# Mutating an antibody against a RidA family protein

The target is a RidA family protein from the Terrabacteria group.

Target sequence: MAKKVIMVPTALPGVPYSPAIKAGDYIFVSGQVGHVDSQGNKLEGVEAQTKQVLDNMKRVLEAAGASMDDVVKATVFLVKAEDFSKMNEVYKTYFTRDLPARSTVIVAALARPEIVVEIEGIAYRS

The binder is an antibody Fv with heavy and light variable domains.

Starting sequence: VH: EVQLVQSGAEVKKPGESLKISCKGSGYDFTDDFIGWVRQMPGKGLEWMGDIYPEEDFIYYSEKFKVQVTISADKSISTAYLQWSSLKASDTAMYYCARVNRRNHSAYDYWGQGTLVTVSS VL: DIVMTQTPLSLSVTPGQPASISCRSSQSLYYGYDEIKAHWYLQKPGQSPQLLIYENSNRFEGVPDRFSGSGSGTDFTLKISRVEAEDVGVYYCMQRYQQTVTFGQGTKVEIK

This is the structural model for those sequences.
């Protein structure tokens, strides 16, 4: 099966990753971060960043012709264990039925010190 | 051997329409961006907009979005910049330039420019 | 709106001497965890612009090693270690953010 790059209008040319890849009925969404909003303003704290992360994922899935309801697996990366509950409260508002499988892990660091949460996803759409 | 070849110089009157072209060769035209850049006589570079032909994403500078139309014809590897009604203030050199979107976000190859002169 | 400000706007250099051009973005910008980088162009008299440096510090193919670039955040610099006659022209910095392209005003480099 051939893979197809899912391009979004906001993608930056030249970064060494795609917004998402469609391979057959699966869509693999790159890890999303949310330390800045769509206007470039800084977002602090896991609640604001989780919201922005999931809004970004929704946008990428929409460009692929899919929705958050099509997500079958999510992986959540956190820097602080104490942020788990706060992340969950935001996460719940984006996944309300047939909840995706999930891994949640606490990592030593994410790619930038101001990033406190990153989420990647796999969607399925036949 | 990436090349961008632009259409020739134009002399026009105010109110006339114009469509200038930029033909790309030596690369996969549909998978890279083409941008349009204006340079008024004696002035600096001004970004007008970009097109990503594969998905037909078109991005305009706010200054130019109601003044020009950017388009492409993938079948002949050609991008276009078009005015419905030229003004004397449109007198300028117009460049097209390519972004190899897989490598960077810079314009790496430029066309030779199309001089547009609009005078009454 | 994003503004890139170049300094100086004009530079007169004795052949063989170094030159340095600064470019400042009005704010620090990101795409995901990637900082938005600057690119540098030279427009020689009567010619199209040409790419010199991309993503702050990478020389484009065919560009002599006397050209170097650096920077991060909001501050970006192009350096010419020894200016030659063929380096005369106008230098522009540029950034791309959310597909919007912004050029600096240009720095004219002349031989004195």
């Amino acid at each position: 099966m051939a893979k197809k790059v899912i391009m979004v209008p906001t993608a930056l040319p030249g970064v060494p990753y795609s917004p998402a890849i469609k391979a057959g009925d699966y869509i693999f969404v790159s890890g999303q971060v949310g330390h800045v909003d769509s206007q470039g303003n800084k977002l602090e704290g896991v609640e604001a960043q989780t919201k922005q992360v999931l809004d970004n994922m929704k946008r990428v899935l929409e460009a692929a012709g899919a929705s958050m309801d099509d997500v079958v697996k999510a992986t959540v990366f956190l820097v602080k264990a104490e942020d788990f509950s706060k992340m969950n409260e935001v996460y719940k508002t984006y996944f309300t039925r047939d909840l995706p499988a999930r891994s949640t892990v606490i990592v030593a660091a994410l790619a930038r010190p101001e990033i406190v949460v990153e989420i990647e996803g796999i969607a399925y759409r036949s | 051997e990436v090349q961008l070849v632009q259409s020739g110089a134009e002399v026009k009157k105010p109110g006339e329409s114009l469509k200038i072209s930029c033909k790309g060769s030596g690369y996969d035209f549909t998978d890279d961006f083409i941008g349009w850049v204006r340079q008024m006589p004696g002035k600096g570079l001004e970004w007008m907009g970009d097109i990503y032909p594969e998905e037909d994403f078109i991005y305009y500078s706010e200054k130019f979005k109601v003044q020009v139309t950017i388009s492409a014809d993938k079948s002949i590897s050609t991008a276009y910049l078009q005015w419905s009604s030229l003004k004397a203030s449109d007198t300028a050199m117009y460049y097209c330039a390519r972004v190899n979107r897989r490598n960077h976000s810079a314009y790496d190859y430029w066309g030779q420019g199309t001089l547009v002169t609009v005078s009454s | 709106d994003i503004v890139m400000t170049q300094t100086p706007l004009s530079l007169s250099v004795t052949p063989g001497q170094p030159a340095s051009i600064s470019c400042r973005s009005s704010q620090s910008l990101y795409y995901g965890y990637d900082e938005i980088k600057a690119h540098w162009y030279l427009q020689k008299p009567g010619q199209s612009p040409q790419l010199l440096i991309y993503e702050n510090s990478n020389r484009f193919e065919g560009v002599p090693d006397r050209f170097s670039g650096s920077g991060s955040g909001t501050d970006f610099t192009l350096k010419i270690s020894r200016v030659e006659a063929e380096d005369v022209g106008v230098y522009y910095c540029m950034q791309r953010y959310q597909q919007t392209v912004t050029f600096g005003q240009g720095t004219k480099v002349e031989i004195k």

The site consists mainly of target loops: Met7 to Tyr17, Gly31 to Gly40, and Ala111 to Ile115. Numbering is sequential along each chain, and antibody residues are labelled heavy or light. All structures and binding outcomes here are computed, not measured.

## Lysine at heavy 105, valine at light 96

Heavy Ser105 rests against target Pro13, and light Arg96 against target Leu12 and Pro13. What happens to predicted binding with lysine in place of heavy Ser105 and valine in place of light Arg96?

It becomes far weaker, so the start remains the running best. No reliable complex emerges. Lysine may crowd the proline, or valine may be too short to reach the loop; their effects cannot be separated.

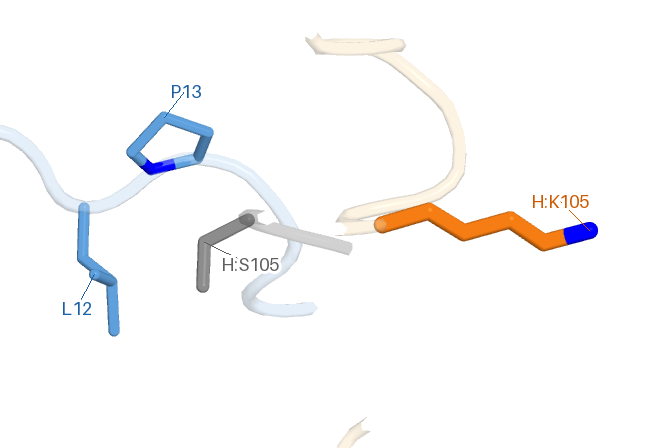
Lysine in place of heavy Ser105, overlaid on the earlier pose near target Leu12 and Pro13, with the old side chain gray, the new orange and the target blue. Only one of the repeated predictions is pictured each time, with dashes for its possible hydrogen bonds; the text follows the consensus of the predictions, so the two can differ.

## Threonine at heavy 105, leucine at light 30

Heavy Ser105 touches target Pro13, while light Tyr30 touches target Val36 and Arg112, hydrogen-bonding to the latter. Is binding predicted to improve with threonine in place of heavy Ser105 and leucine in place of light Tyr30?

No, it is far worse, and the antibody's placement is uncertain. Leucine cannot supply tyrosine's hydrogen bond, and threonine's extra methyl may fit poorly beside the proline. Either could be responsible.

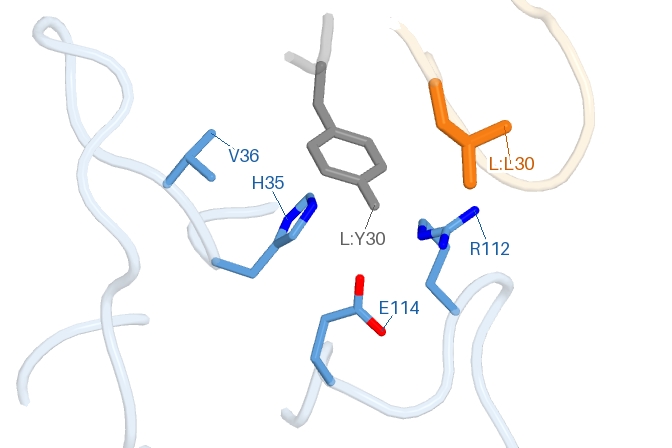
Leucine in place of light Tyr30, overlaid on the earlier pose near target Val36 and Arg112.

## Glutamate at light 32

Light Gly32 only grazes target Val33 and His35. Is the predicted effect on affinity of glutamate in place of light Gly32 positive, negative or null?

Strongly positive, and this design becomes the running best. The glutamate hydrogen-bonds to target Tyr17, lies against Tyr17 and Val33, and makes a backbone hydrogen bond with His35. Nearby, light Tyr31 gains a hydrogen bond to the target Leu12 backbone, and light Tyr33 bonds to target Glu118 and the Gly31 backbone. Some contacts go, including the bond from light Asp34 to target Tyr17. Glutamate probably fills unused space, its carbon stem suiting valine and its carboxylate suiting the tyrosine hydroxyl.

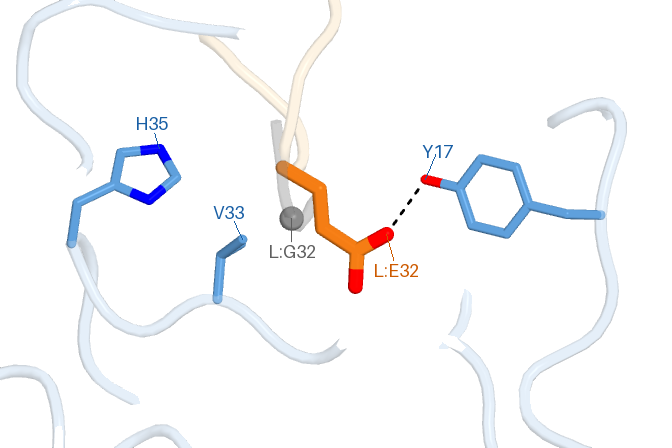
Glutamate in place of light Gly32, with target Tyr17, Val33 and His35.

## Tryptophan at light 31

Light Tyr31 lies against target Ala11, Leu12 and Val15 and hydrogen-bonds to the Leu12 backbone. Is tryptophan in place of light Tyr31 deleterious to predicted binding?

Yes, and the tyrosine stays. Tryptophan touches the same residues but loses the hydrogen bond, and light Tyr33 loses its bond to target Gly31. A larger ring apparently cannot make up for a well-placed hydroxyl.

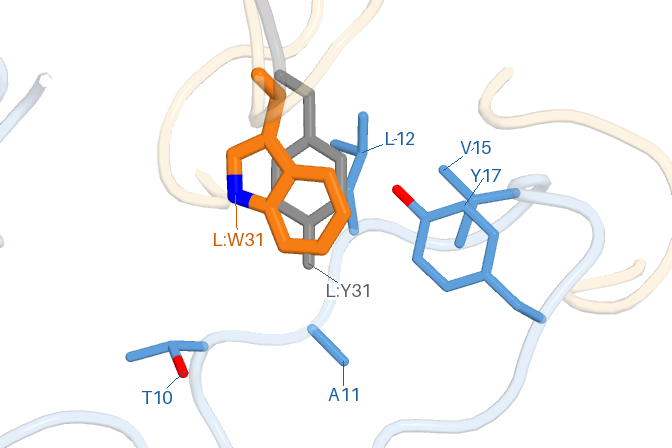
Tryptophan in place of light Tyr31, with target Ala11, Leu12 and Val15.

## Methionine at heavy 105

Heavy Ser105 sits against target Pro13. With methionine in its place, is the antibody expected to bind less or more avidly than the running best?

Far less avidly, so serine is kept. The prediction gives no dependable arrangement of the complex. Because this mutation stands alone, it suggests that a long side chain lacks room here.

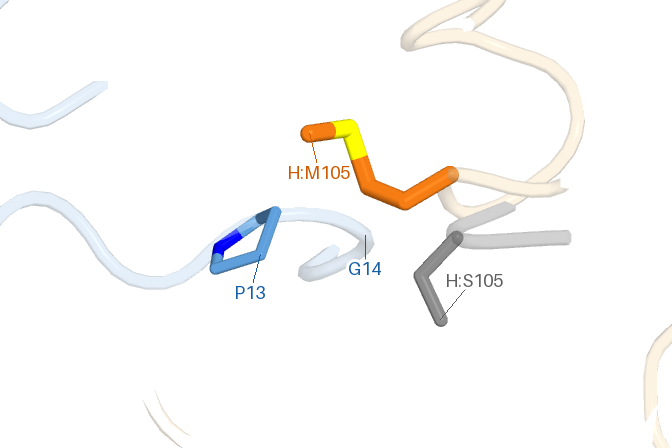
Methionine in place of heavy Ser105, with target Pro13 and Gly14.

## Phenylalanine at heavy 59

In the running best, heavy Tyr59 touches target Pro9 and hydrogen-bonds to its backbone. What does phenylalanine in place of heavy Tyr59 do to modelled binding?

It becomes much weaker, and the mutation is dropped. The ring still meets the proline, but the hydrogen bond is gone. Heavy Val99 and Ser105 lose touch with target Pro13, while new contacts form at target Val5 and Met7. The hydroxyl probably helps align the heavy chain along the loop.

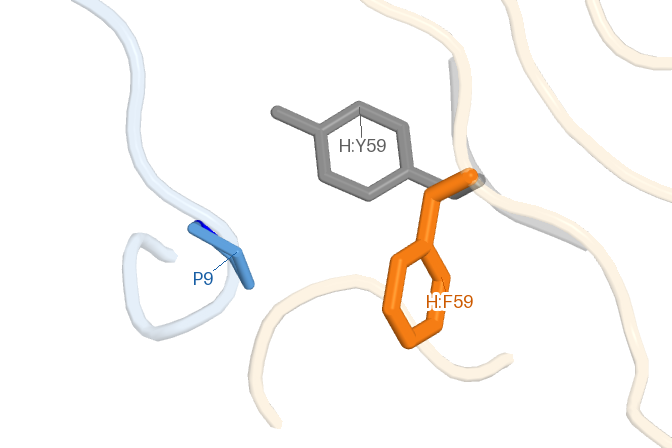
Phenylalanine in place of heavy Tyr59 beside target Pro9, with the earlier binder overlaid on the new pose.

## Tyrosine at heavy 33, threonine at heavy 104

Heavy Phe33 rests on target Pro13, and heavy His104 brushes target Pro13 and Gly14. Is predicted binding better with tyrosine in place of heavy Phe33 and threonine in place of heavy His104?

Yes, and both mutations join the running best. Each new residue makes the same contacts as its predecessor, while hydrogen bonds from light Tyr30 to target Arg112 and from light Tyr33 to target Gly31 disappear. The contacts do not explain the gain, and neither mutation can be credited alone.

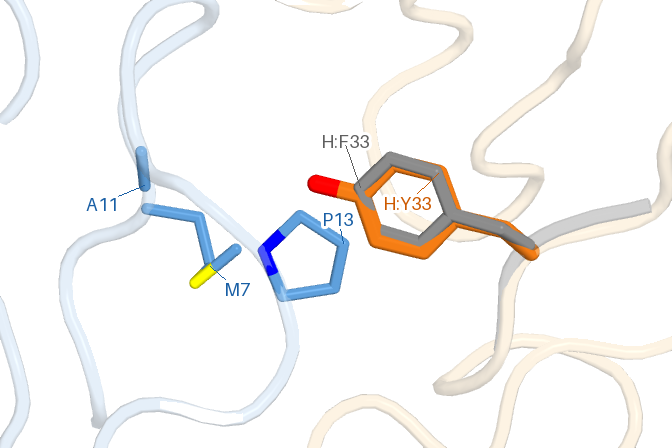
Tyrosine in place of heavy Phe33, with target Met7, Ala11 and Pro13.

## Tyrosine at heavy 101, serine at heavy 104

Heavy Arg101 touches target Met7 and Pro13 and bonds backbone to backbone with Gly14; heavy Thr104 skims target Pro13 and Gly14. Do tyrosine in place of heavy Arg101 and serine in place of heavy Thr104 have a positive, negative or null effect on computed affinity?

Strongly negative, so neither is kept. The contacts are essentially unchanged and leave the cause unexplained.

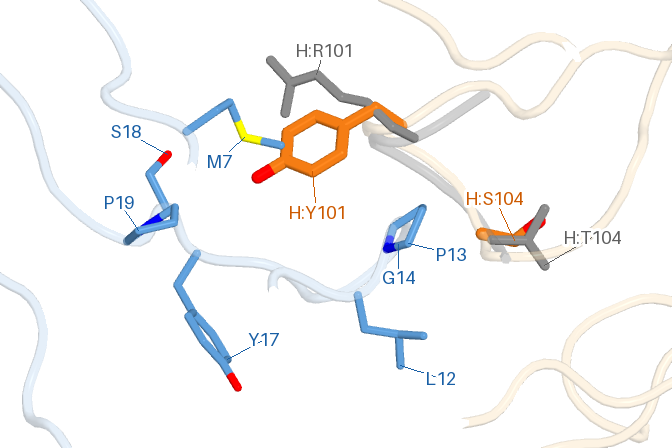
Tyrosine in place of heavy Arg101 and serine in place of heavy Thr104, with target Met7, Pro13 and Gly14.

## Tyrosine at heavy 99, proline at light 30

Heavy Val99 meets target Pro13, and light Tyr30 lies against target Arg112. Is tyrosine in place of heavy Val99, with proline in place of light Tyr30, deleterious to predicted binding?

Yes, severely, and the running best stands. No trustworthy bound structure results. Tyrosine may be too bulky beside the target loop, or proline may distort the light-chain loop while removing an aromatic contact.

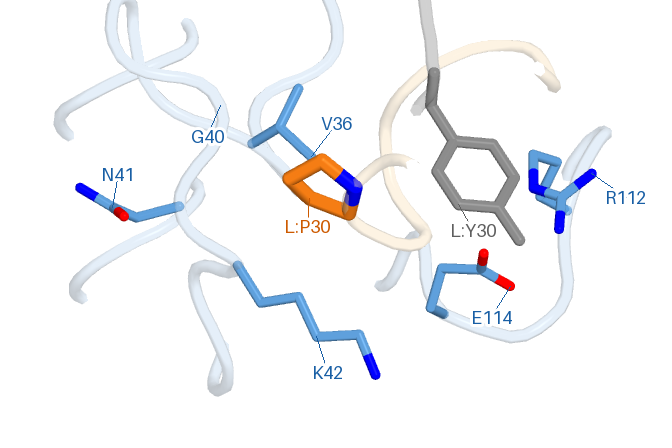
Proline in place of light Tyr30, overlaid on the earlier pose near target Val36 and Arg112.

## Tyrosine at heavy 57, lysine at heavy 103

Heavy Phe57 covers target Met7, Val8 and Pro9, while heavy Asn103 scarcely reaches target Gly14. With tyrosine in place of heavy Phe57 and lysine in place of heavy Asn103, is the antibody predicted to bind less or more avidly?

About equally avidly, and neither mutation is carried forward. Tyrosine keeps the ring contacts and hydrogen-bonds to the target Met7 backbone, lysine stays peripheral, and light Tyr30 regains its bond to target Arg112. Added hydrogen bonds may simply repay the cost of displacing water, or the mutations may offset each other.

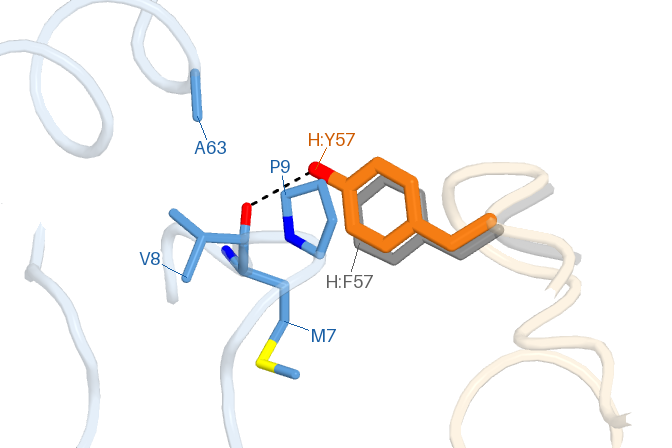
Tyrosine in place of heavy Phe57, with target Met7, Val8 and Pro9.

## Isoleucine at light 99

Light Gln99 hydrogen-bonds to the backbone of target Ala11. What consequence does isoleucine in place of light Gln99 have for predicted binding?

It weakens, so glutamine stays. Isoleucine touches target Pro13 instead, and the antibody shifts. Light Glu32 and Tyr33 gain contacts with target Ala111, but the glutamate leaves target Val33 and His35. Losing the polar anchor probably lets the interface slide.

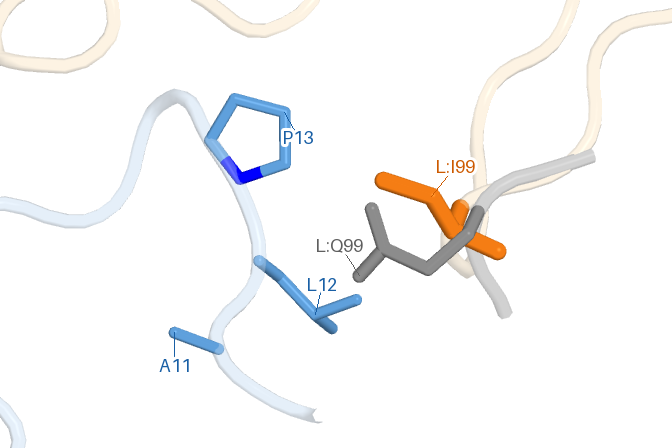
Isoleucine in place of light Gln99 near target Ala11, Leu12 and Pro13, with the earlier binder overlaid on the new pose.

## Tyrosine at heavy 55, leucine at light 96

Heavy Glu55 has only glancing contact with target Met7, whereas light Arg96 lies against target Leu12 and Pro13. Is modelled binding better with tyrosine in place of heavy Glu55 and leucine in place of light Arg96?

No, far worse, and both are discarded. The complex cannot be modelled with confidence. Both designs that replace light Arg96 fare badly, suggesting that its reach or charge matters, though each carries another mutation.

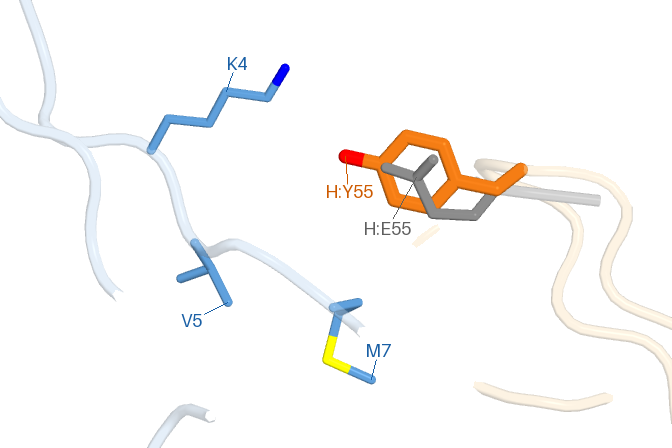
Tyrosine in place of heavy Glu55, overlaid on the earlier pose near target Lys4, Val5 and Met7.

## Tyrosine at heavy 105

Heavy Ser105 still contacts target Pro13. Is the expected effect on affinity of tyrosine in place of heavy Ser105 positive, negative or null?

Strongly negative, and serine remains. The antibody finds no convincing position on the target. As with methionine, crowding beside the proline is the likely cause.

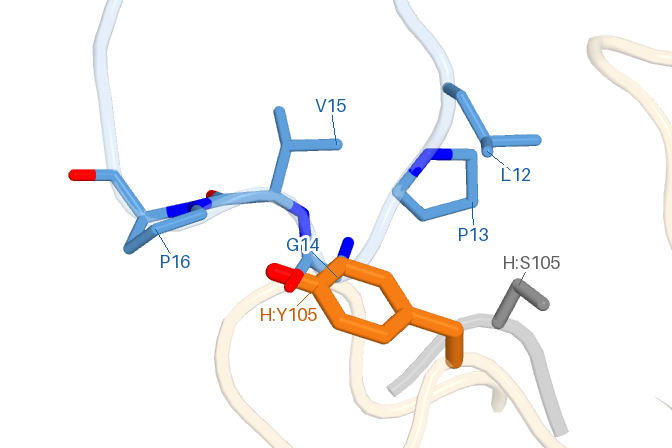
Tyrosine in place of heavy Ser105, overlaid on the earlier pose near target Leu12 to Pro16.

## Leucine at heavy 57, aspartate at light 30

Heavy Phe57 spans target Met7 to Pro9, and light Tyr30 touches target Arg112. Is leucine in place of heavy Phe57, with aspartate in place of light Tyr30, harmful to predicted binding?

Yes, very, so the running best is unchanged. The structure is too uncertain to show whether aspartate pairs with the target arginine. Each mutation removes a broad aromatic surface, and either loss could matter.

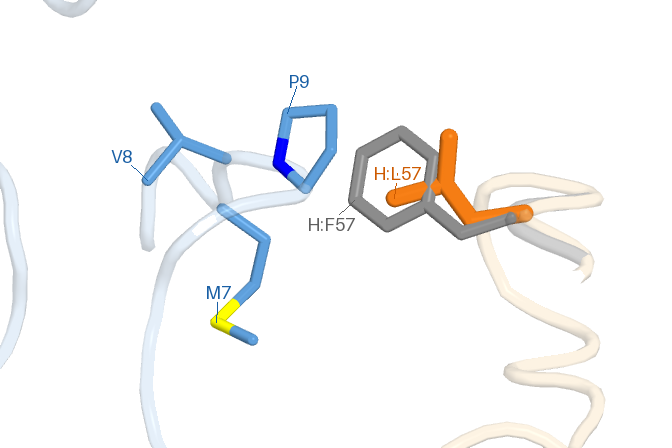
Leucine in place of heavy Phe57, overlaid on the earlier pose near target Met7, Val8 and Pro9.

## Methionine at heavy 59

Heavy Tyr59 leans on target Pro9 and hydrogen-bonds to its backbone. With methionine in its place, is the antibody predicted to bind less or more avidly than the running best?

Far less avidly, and tyrosine is retained. Methionine loses the bond and hardly reaches the proline. Together with the phenylalanine result, this points to a need for the hydroxyl, probably held in position by the ring.

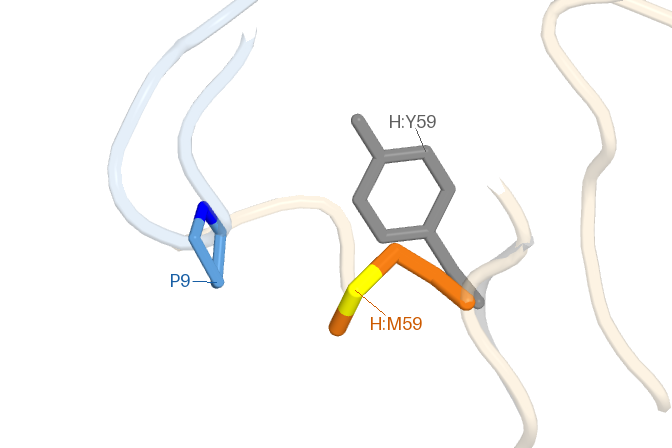
Methionine in place of heavy Tyr59 beside target Pro9, with the earlier binder overlaid on the new pose.

## What this target asks of a binder

The best design overall carries glutamate in place of light Gly32, tyrosine in place of heavy Phe33 and threonine in place of heavy His104. Its interface is confidently modelled, and its predicted binding is far better than that of the start.

Final sequence: VH: EVQLVQSGAEVKKPGESLKISCKGSGYDFTDDYIGWVRQMPGKGLEWMGDIYPEEDFIYYSEKFKVQVTISADKSISTAYLQWSSLKASDTAMYYCARVNRRNTSAYDYWGQGTLVTVSS VL: DIVMTQTPLSLSVTPGQPASISCRSSQSLYYEYDEIKAHWYLQKPGQSPQLLIYENSNRFEGVPDRFSGSGSGTDFTLKISRVEAEDVGVYYCMQRYQQTVTFGQGTKVEIK

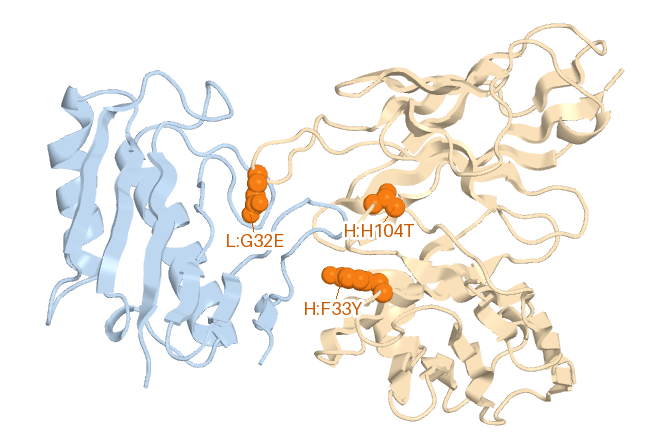
The final complex, with the target pale blue, the binder pale orange and the side chains that differ from the start as orange spheres.

The predictions favor a close fit around target Pro13, supplied by heavy Tyr33, Val99, Arg101 and a small Ser105, together with light Arg96. Along target Met7 to Pro9, they favor tyrosine at heavy 59 and appear to accept phenylalanine or tyrosine at heavy 57. They also favor side chains that hydrogen-bond to this loop's backbone: heavy Tyr59, light Tyr31 and light Gln99.

Beside target Tyr17 and Val33, glutamate at light 32 gives the clearest predicted gain, with light Tyr33 reaching target Glu118 and light Tyr30 resting on target Arg112.

The predictions argue against enlarging heavy 105 or replacing the backbone-bonding side chains with more hydrophobic ones. Replacing light Tyr30, light Arg96, heavy Val99 or heavy Arg101 also looks risky, though that evidence comes only from paired mutations.